# Refining an antibody Fv against a phosphopantetheine-binding protein

The target, a phosphopantetheine-binding protein from Alphaproteobacteria (possibly one domain of it): MTELEIELRALIIEVLNLEDLTEDEIGVEDDLFSDDGIALDSIDALELGVAVQKKYGVKLEPKDEKLQKYFQNIRLLAELIEMRR

The starting Fv: VH: QVQLVESGGGVVRPGRSLRLSCAASGFTIRKQGINWVRQAPGKGLEWVAYIARESDVAYYRDSVKGRFTISRDDSKNTLYLQMNSLRTEDTAVYYCARRPQYQPSEKKFPSGIDVWGLGTTVTVSS VL: DIVMTQSPLSLSVTPGEPASISCRSSQSLLHSNGNSFLDWYLQKPGHSPQLLIYLASYRFSGVPDRFSGSGSGTEYTLKISRVEAEDVGVYYCMQRGYIPLTFGQGTKLEIK

Structure prediction before any mutation:
Amino acid sequence: MTELEIELRALIIEVLNLEDLTEDEIGVEDDLFSDDGIALDSIDALELGVAVQKKYGVKLEPKDEKLQKYFQNIRLLAELIEMRR
Amino acid sequence: QVQLVESGGGVVRPGRSLRLSCAASGFTIRKQGINWVRQAPGKGLEWVAYIARESDVAYYRDSVKGRFTISRDDSKNTLYLQMNSLRTEDTAVYYCARRPQYQPSEKKFPSGIDVWGLGTTVTVSS
Amino acid sequence: DIVMTQSPLSLSVTPGEPASISCRSSQSLLHSNGNSFLDWYLQKPGHSPQLLIYLASYRFSGVPDRFSGSGSGTEYTLKISRVEAEDVGVYYCMQRGYIPLTFGQGTKLEIK
């Protein structure tokens, strides 16, 4: 698990206010949010996208309407961030 | 006693401006995302805009983008909708509408909107 | 923009009888986690809307159990098992799977 993946896990918990989850309960390749019943709607994706852009300085395409796919798991989001830094 | 109260509505001619207020009580307005939703007379509900919690980032429907601006005054626990270049099509009751926080006991975000304000009426006519 | 289509747009129901309202989305609202991003609201005459059902099937706190929601993908249904006088108003479905958020046209429920 990379440093970026650790940071992203903490960011997701903070931004989505998931205080009942411990970091140990979230695997980087696990679709944990689906199994926990966490539902990320389009507004959740906007808010998390804002936080990612602010923290890492990456630019999200204005026309990227599928922000939700980036949050399928932590590893995929980390790969996106590394690609666009 | 969570409540949202809108004010600042009125009758104006096309091309003029109005500023709506949305005062929150029972919660801290900066801690939650807030929508504006409107309802034209005798019509259904139409989403207008959203401001993200803990930020100044806002999103607007295309028909109001560039004319409407959301802002907050955290010291007054109040949200604003600045409406410029008003058109007759903007005539509606305007509601501010709260985005609920994650519910740990249910392990879900319960809805897109949990609390609606009382509404304030904007009439744009010549 | 996702189009939400409600049916019927108006219904008149004898007190104590069931009612059913359908809502169709132009694209699937089903998330990979199995939840559908479809909420139901009731606007009673002269009032602001109020939340009834979220994520297609969960009743909001304080909503009577005669209200139930079902459906997935593009097809959703709100059912009232026994309509009461206080249920009068306009029912809206709303999708939150896509920006902009969009509502159905509304279904007006009246008592015969």
């Amino acid at each position: 698990m990379t440093e970026l993946e650790i940071e992203l896990r903490a960011l997701i918990i903070e931004v989505l206010n998931l205080e009942d989850l411990t970091e140990d309960e979230i695997g980087v390749e696990d679709d944990l949010f689906s199994d926990d019943g966490i539902a990320l709607d389009s507004i959740d994706a906007l808010e998390l996208g804002v936080a990612v852009q602010k923290k890492y300085g990456v630019k999200l395409e204005p026309k990227d309407e599928k922000l939700q796919k980036y949050f399928q798991n932590i590893r995929l989001l980390a790969e996106l961030i590394e690609m666009r830094r | 006693q969570v409540q949202l109260v809108e004010s600042g509505g009125g009758v104006v001619r096309p091309g003029r401006s109005l500023r709506l207020s949305c005062a929150a009580s029972g919660f801290t307005i900066r801690k939650q995302g807030i929508n504006w939703v409107r309802q034209a007379p005798g019509k259904g509900l139409e989403w207008v805009a959203y401001i993200a919690r803990e930020s100044d980032v806002a999103y607007y429907r295309d028909s109001v983008k560039g004319r409407f601006t959301i802002s907050r005054d955290d010291s007054k626990n109040t949200l604003y909708l600045q409406m410029n270049s008003l058109r007759t099509e903007d005539t509606a009751v305007y509601y501010c509408a709260r985005r609920p926080q994650y519910q740990p006991s249910e392990k879900k975000f319960p809805s897109g909107i949990d609390v609606w304000g009382l509404g304030t009426t904007v009439t744009v006519s010549s | 923009d996702i189009v939400m289509t409600q049916s019927p747009l108006s219904l008149s129901v004898t007190p104590g009888e069931p009612a059913s309202i359908s809502c169709r989305s132009s694209q699937s609202l089903l998330h990979s986690n199995g939840n559908s991003f479809l909420d139901w609201y009731l606007q009673k005459p002269g009032h602001s809307p109020q939340l009834l059902i979220y994520l297609a099937s969960y009743r909001f706190s304080g909503v009577p159990d005669r209200f139930s929601g079902s459906g997935s993908g593009t097809e959703y249904t709100l059912k009232i098992s026994r309509v009461e006088a206080e249920d009068v108003g306009v029912y809206y479905c709303m999708q939150r799977g896509y920006i902009p958020l969009t509502f159905g046209q509304g279904t007006k429920l009246e008592i015969k």

The site spans target helices and loops. It is rich in acidic residues, including Asp35, Asp41, Asp44 and Glu47, interspersed with hydrophobic ones such as Phe33, Leu40, Ile43, Leu46 and Val50.

Binder residues are marked VH or VL, and unmarked residues belong to the target. Numbering runs sequentially along each chain and follows no antibody scheme. All structures and binding outcomes here are computed, not measured. Each variant is built on, and compared with, the best design so far, called the current lead.

## Isoleucine in place of VH Tyr102, alanine in place of VL Asn35, methionine in place of VL Phe37

Carrying these three substitutions, the binder is predicted to attach about as firmly as before. They remove two aromatic rings and an amide from CDR-H3 and CDR-L1. Neither design can be placed reliably on the target, so contacts offer no explanation. The starting Fv remains the current lead.

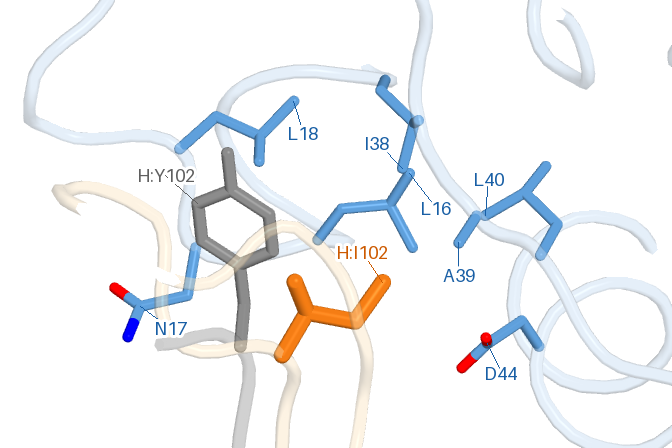
Isoleucine (orange) in place of VH Tyr102 (gray), with target residues including Leu18, Ile38 and Leu40 in blue. Only one of the repeated predictions is pictured each time, with dashes for its possible hydrogen bonds; the discussion ignores those that don't recur across predictions.

## Arginine in place of VL His31

With this substitution, predicted binding rises, and the variant becomes the current lead. The Fv now has a credible pose, although the new CDR-L1 arginine only grazes Ser42 and Gln68. Positive charge may suit the acidic surface, but such light contacts do not account for the gain.

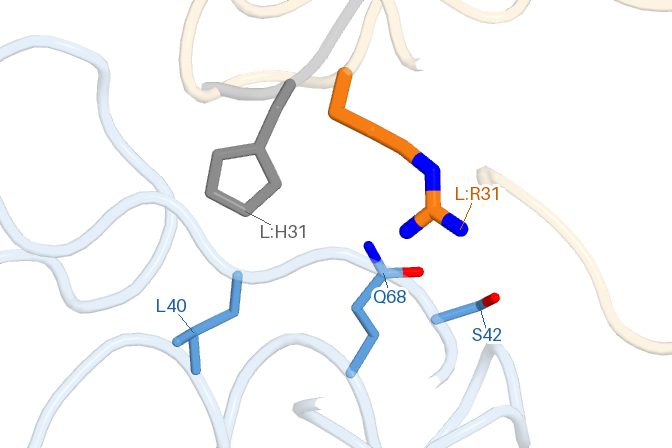
Arginine in place of VL His31, with Leu40, Ser42 and Gln68.

## Arginine in place of VH Tyr59, methionine in place of VH Pro104, tyrosine in place of VL Phe37

Per the model, this trio probably lowers affinity, and it is dropped. In the current lead, VH Tyr59 rests on Leu46 and Val50, VH Pro104 on Asp20, and VL Phe37 on Leu40 and Asp41. The variant's placement is uncertain. Adding charge or polarity beside hydrophobic patches may be costly, though no single substitution can be blamed.

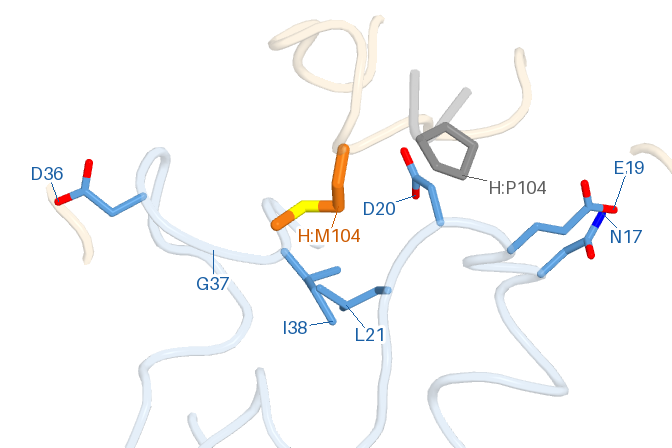
Methionine in place of VH Pro104, with target residues including Glu19, Asp20 and Leu21.

## Glutamate in place of VL Arg96

This substitution raises a flag: a large predicted loss of affinity. The CDR-L3 arginine lies against Asp41, forms a salt bridge with it, and hydrogen-bonds to Ser42 through its backbone. With glutamate, no dependable pose emerges. The charge reversal probably turns attraction to Asp41 into repulsion, and the current lead keeps its arginine.

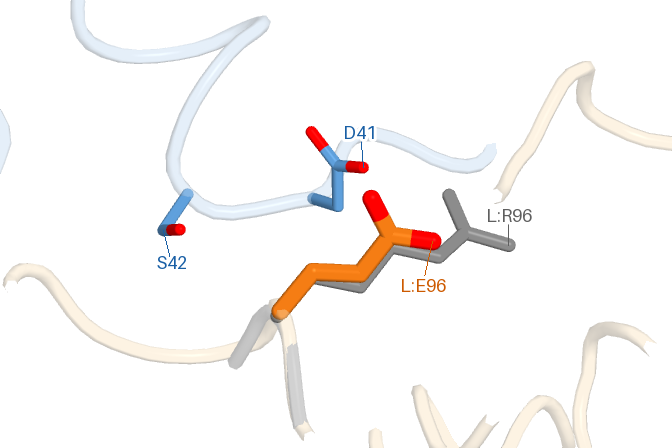
Glutamate in place of VL Arg96, laid onto the earlier pose beside Asp41 and Ser42.

## Asparagine in place of VL Arg96, histidine in place of VL Tyr98

The thing to know about this pair is that it weakens the modelled interaction, so it is not kept. The pose again becomes uncertain. VL Tyr98 only brushes Ser42 in the current lead, which makes the missing arginine the likelier cause: a short, neutral asparagine cannot form its salt bridge with Asp41.

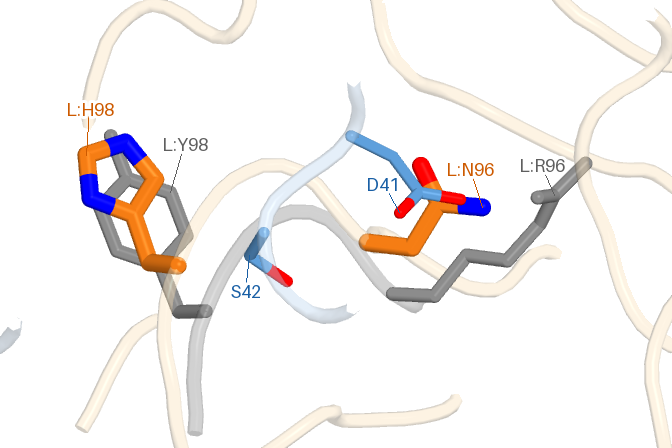
Asparagine in place of VL Arg96 and histidine in place of VL Tyr98, with Asp41 and Ser42.

## Lysine in place of VH Gln101, serine in place of both VH Lys108 and VL Gly34

Carrying these substitutions, the binder is expected to attach more firmly, and it becomes the current lead. Where VH Gln101 hardly reaches Asn17, lysine lies against it and forms a salt bridge with Glu19, plausibly a good use of positive charge. VH position 108 has no stable contact either way, while VL Ser34 adds a light touch on the target's Ser34 to the one on Asp35.

The pose also shifts. VH Pro104 moves from Asp20 to Leu21, and VH Ser105 hydrogen-bonds to Asp20, so the gain may have several sources.

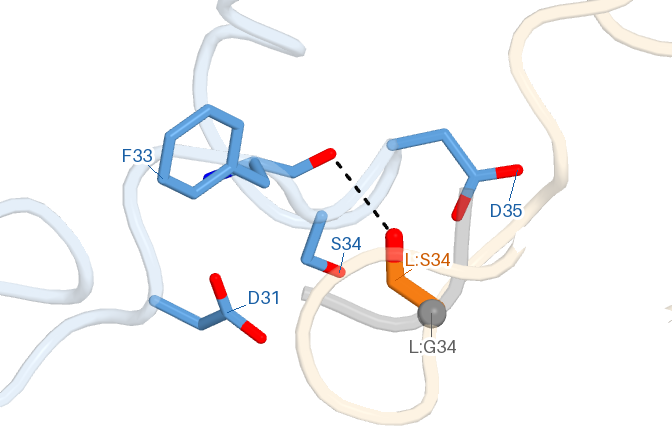
Serine in place of VL Gly34, with the old binder laid onto the new pose beside the target's Asp31, Phe33, Ser34 and Asp35.

## Leucine in place of VL Arg31, glycine in place of VL Ser32, methionine in place of VL Phe37

With these CDR-L1 substitutions, binding holds steady, per the model, and the current lead stays. Leucine sits against Phe33 as arginine does, and glycine, like serine, makes only glancing contacts. Methionine keeps the contacts with Ala39, Leu40 and Asp41 but loses Phe33. A new hydrogen bond from the VL Asn33 backbone to Asp31 may offset that loss.

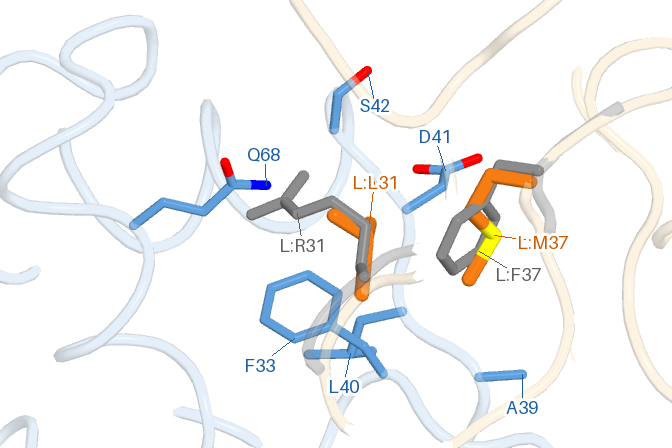
Methionine in place of VL Phe37 and leucine in place of VL Arg31, with target residues including Phe33, Leu40 and Asp41.

## Glutamine in place of VH Ala52, methionine in place of VL Phe37

Per the model, this pair probably does not alter affinity, and neither is carried forward. Glutamine meets Glu47 just as alanine does. Methionine holds Leu40 and Asp41 but gives up Phe33 and Ala39, and the bridge from VH Lys101 to Glu19 disappears. Lost contacts do not always bring a predicted penalty.

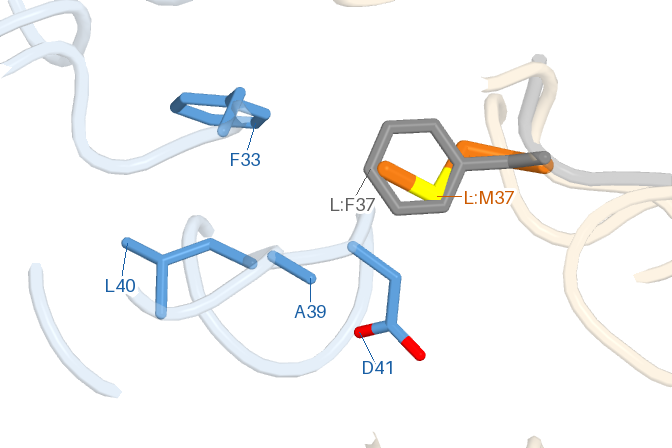
Methionine in place of VL Phe37, with Phe33, Ala39, Leu40 and Asp41.

## Arginine in place of VH Ser105, leucine in place of VH Phe109

The prediction flags this CDR-H3 pair as likely neutral for affinity, leaving the current lead unchanged. Like serine, arginine hydrogen-bonds to Asp20, now to its backbone, and it adds a salt bridge with Glu25. Leucine retains Asp35 but loses Ala39, while VH Tyr102 gains a hydrogen bond to the Ile38 backbone. The new polar contacts may barely repay the cost of shedding water.

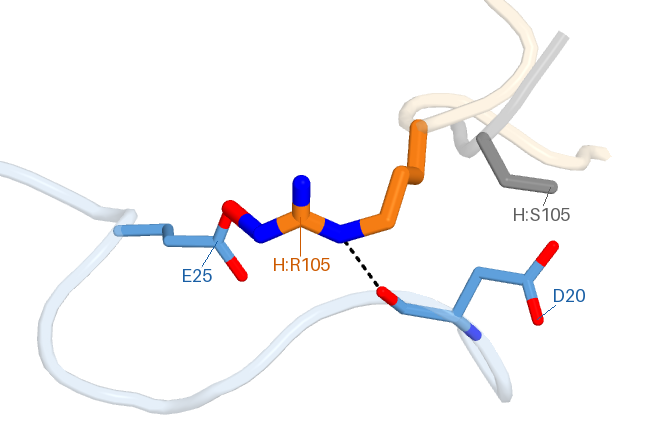
Arginine in place of VH Ser105, with Asp20 and Glu25.

## Valine in place of VL Tyr58, lysine in place of VL Arg96

The point about this pair is that it weakens the predicted interaction, and it is set aside. Valine loses the tyrosine's hydrogen bond to Asp35. Lysine still lies against Asp41 and keeps the backbone bonds to Ser42, but forms no salt bridge. Several VH contacts also rearrange.

Arginine's broad guanidinium group may engage Asp41 in a way that lysine's amine does not, although the loss at Asp35 could also explain the result.

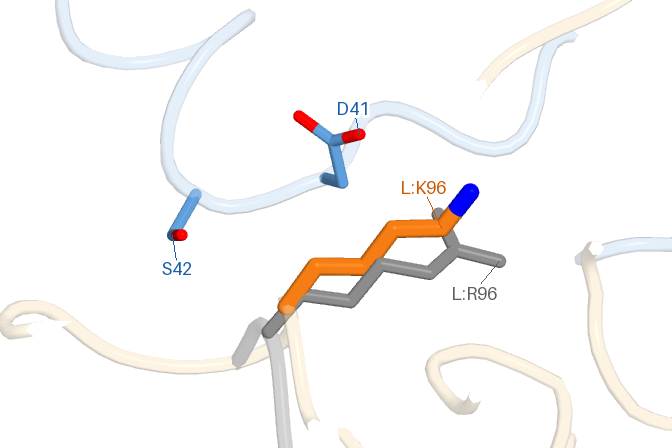
Lysine in place of VL Arg96, with Asp41 and Ser42.

## Tyrosine in place of VH Phe109, alanine in place of VL Asn35, leucine in place of VL Ile99

Carrying this set, the binder is predicted to hold the target more firmly, and it becomes the current lead. Alanine keeps the contact with Asp35 and adds a backbone-to-backbone hydrogen bond with Phe33. Elsewhere, VH Tyr50 reaches Leu46 and VL Ser32 hydrogen-bonds to Gln72.

There are losses too. The new tyrosine lacks phenylalanine's steady contacts with Asp35 and Ala39, and leucine keeps Ser42 but leaves Ile43 and Leu46. This mixed picture does not clearly explain the gain.

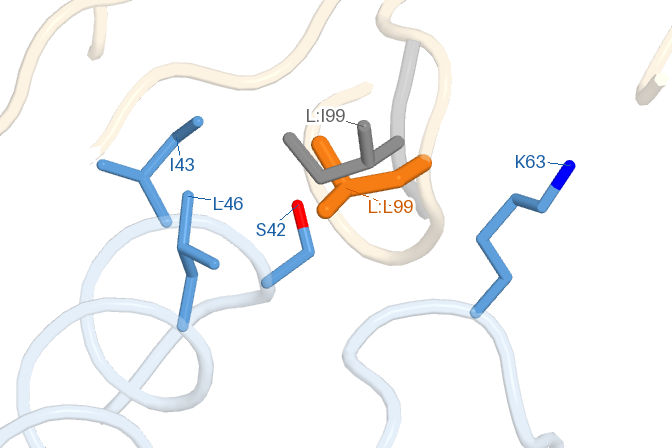
Leucine in place of VL Ile99, with Ser42, Ile43, Leu46 and Lys63.

## Methionine in place of VH Ala52, alanine in place of VL Gly97

With this pair, modelled binding rises, and both substitutions join the current lead. VH Ala52 touches only Glu47, whereas methionine extends from CDR-H2 to Leu46 and Val50 as well. VH Tyr50 gives up Leu46, and VH Arg53 gains Asn17. VL Ala97, like glycine, just skims Ser42.

Covering the helix's hydrophobic face is a plausible reason, and the earlier polar glutamine does not achieve it. Methionine is never tested alone, however.

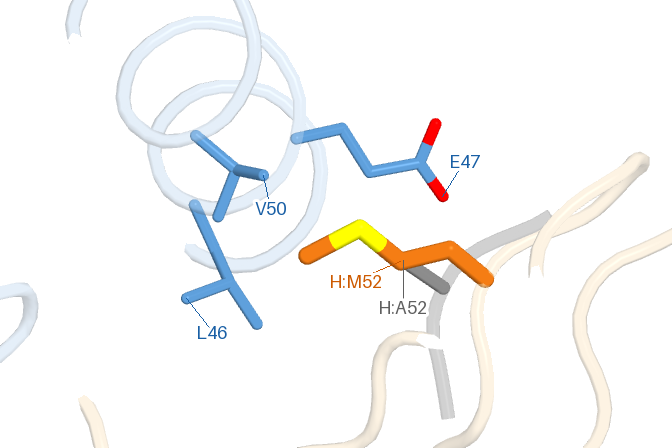
Methionine in place of VH Ala52, with Leu46, Glu47 and Val50.

## Phenylalanine in place of VH Tyr109

Per the model, this reversion probably leaves affinity unchanged, so tyrosine stays. In the current lead, the tyrosine now lies on Asp35 and Ala39 and hydrogen-bonds to the Asp35 backbone. Phenylalanine loses that bond but keeps both packing contacts and adds Ile38. The hydroxyl appears dispensable here.

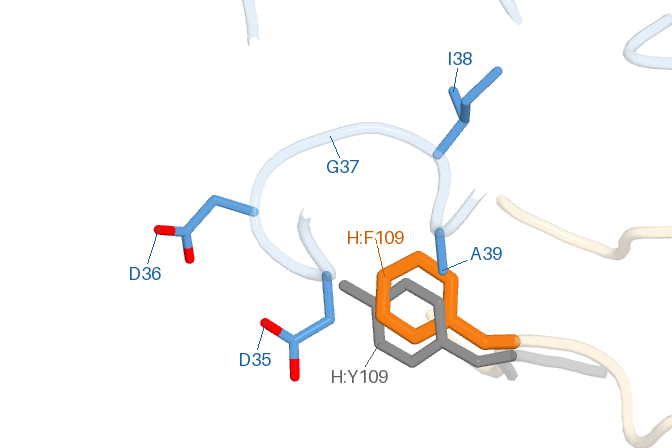
Phenylalanine in place of VH Tyr109, with the target loop from Asp35 to Ala39.

## Tyrosine in place of both VH Pro104 and VL Arg96, arginine in place of VL Ser32

The flag on this set is a large predicted affinity loss, and it is discarded. VL Tyr96 preserves the packing against Asp41 and the backbone bonds to Ser42, but cannot form the salt bridge. VH Tyr104 trades Asp20 for Leu21 and Ile38, and VL Arg32 hydrogen-bonds to Gln72 instead of Asp31.

Elsewhere, VH Tyr59 and VH Asp62 lose Lys63, and VH Tyr50 no longer rests on Glu47. The missing Asp41 bridge fits the earlier results, though these other losses may contribute.

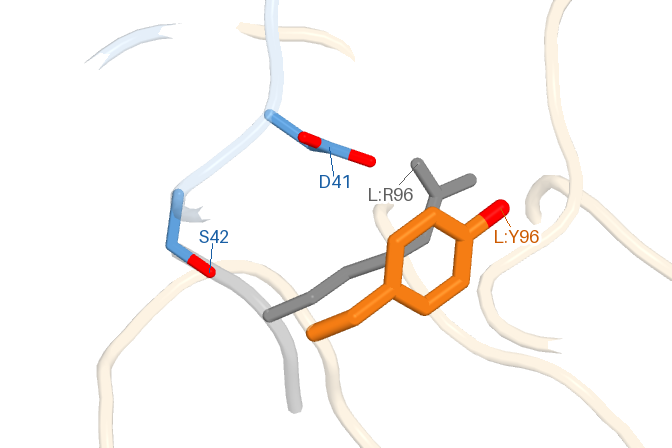
Tyrosine in place of VL Arg96, with Asp41 and Ser42.

## Leucine in place of VL Arg31, glycine in place of VL Ser32

What matters about this pair is that it strengthens the predicted interaction, giving a new current lead. Leucine keeps Phe33 and replaces arginine's hydrogen bond to Gln68 with packing, while glycine gives up serine's bond to Asp31. VL Phe37 regains Phe33, VL Gln27 bonds to Glu65 and VH Lys101 bridges to Glu19, although VL Ala35 loses its contacts with Phe33 and Asp35.

Glycine's flexibility may let the loop resettle. The same pair brings no predicted gain earlier, alongside methionine at VL position 37, so either that methionine or the different background may mask its benefit.

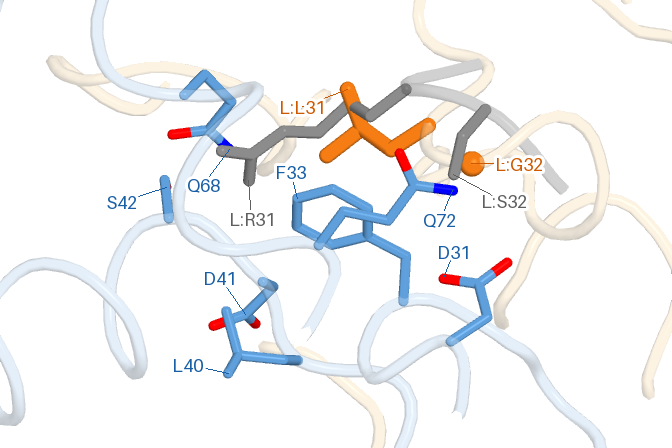
Leucine in place of VL Arg31 and glycine in place of VL Ser32, with target residues including Asp31, Phe33, Gln68 and Gln72.

## Alanine in place of VH Pro110, valine in place of VH Gly112, glutamate in place of VL Pro100

Carrying these three, the binder is expected to attach more firmly, and all are kept. Where VL Pro100 scarcely meets Lys63, glutamate forms a salt bridge with this rare basic residue in the site. VH Ala110 lightly touches Gly37 and Ala39 as well as Ile38, and VH position 112 still has no stable contact.

VH Lys101 leaves Glu19 for Asp44 and the Leu16 backbone, and VH Tyr109 takes over Leu18 from VH Tyr102. The new charge pair and a reshaped CDR-H3 could each contribute.

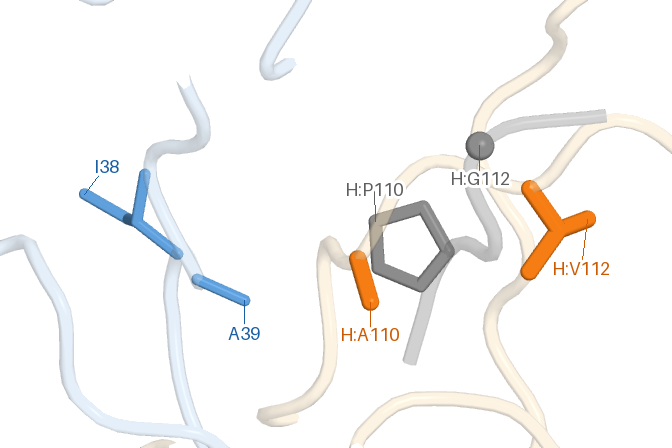
Alanine in place of VH Pro110 and valine in place of VH Gly112, with Ile38 and Ala39.

## The resulting design

This last variant is the best overall, with a confidently modelled interface and far better predicted binding than the starting Fv.

Its sequence: VH: QVQLVESGGGVVRPGRSLRLSCAASGFTIRKQGINWVRQAPGKGLEWVAYIMRESDVAYYRDSVKGRFTISRDDSKNTLYLQMNSLRTEDTAVYYCARRPKYQPSEKSYASVIDVWGLGTTVTVSS VL: DIVMTQSPLSLSVTPGEPASISCRSSQSLLLGNSASFLDWYLQKPGHSPQLLIYLASYRFSGVPDRFSGSGSGTEYTLKISRVEAEDVGVYYCMQRAYLELTFGQGTKLEIK

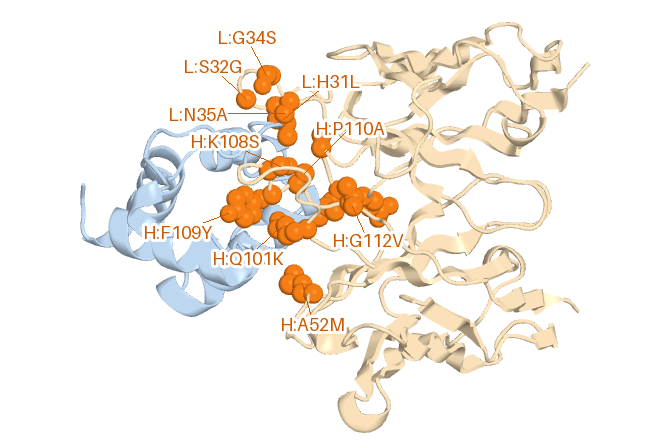
The final complex, with the target pale blue, the binder pale orange and side chains that differ from the start as orange spheres.

## What this target wants from a binder

The predictions favor positive charge facing the acidic center. The best evidence is for VL Arg96 against Asp41: every variant replacing it fares worse, though only glutamate is tested alone. VH Arg99, which is never varied, bridges to Asp41 and Asp44, and VH Lys101 also pairs with Asp44. Acidic side chains fit near Lys63, where VL Glu100 joins VL Asp1 and VH Asp62.

Around these charges, the models favor hydrophobic and aromatic side chains: VH Met52 and VH Tyr59 on the helix bearing Leu46, and VL Leu31 and VL Phe37 on Phe33. VH Tyr50 and VL Tyr58 supply hydrogen bonds to Glu47 and Asp35 respectively, and either tyrosine or phenylalanine serves at VH position 109.

Above all, the predictions argue against an acid facing Asp41. They also suggest caution in replacing VH Tyr59 or VL Tyr58, each changed only within an unfavorable combination. An extra salt bridge, such as the one to Glu25, is no guarantee of better predicted binding.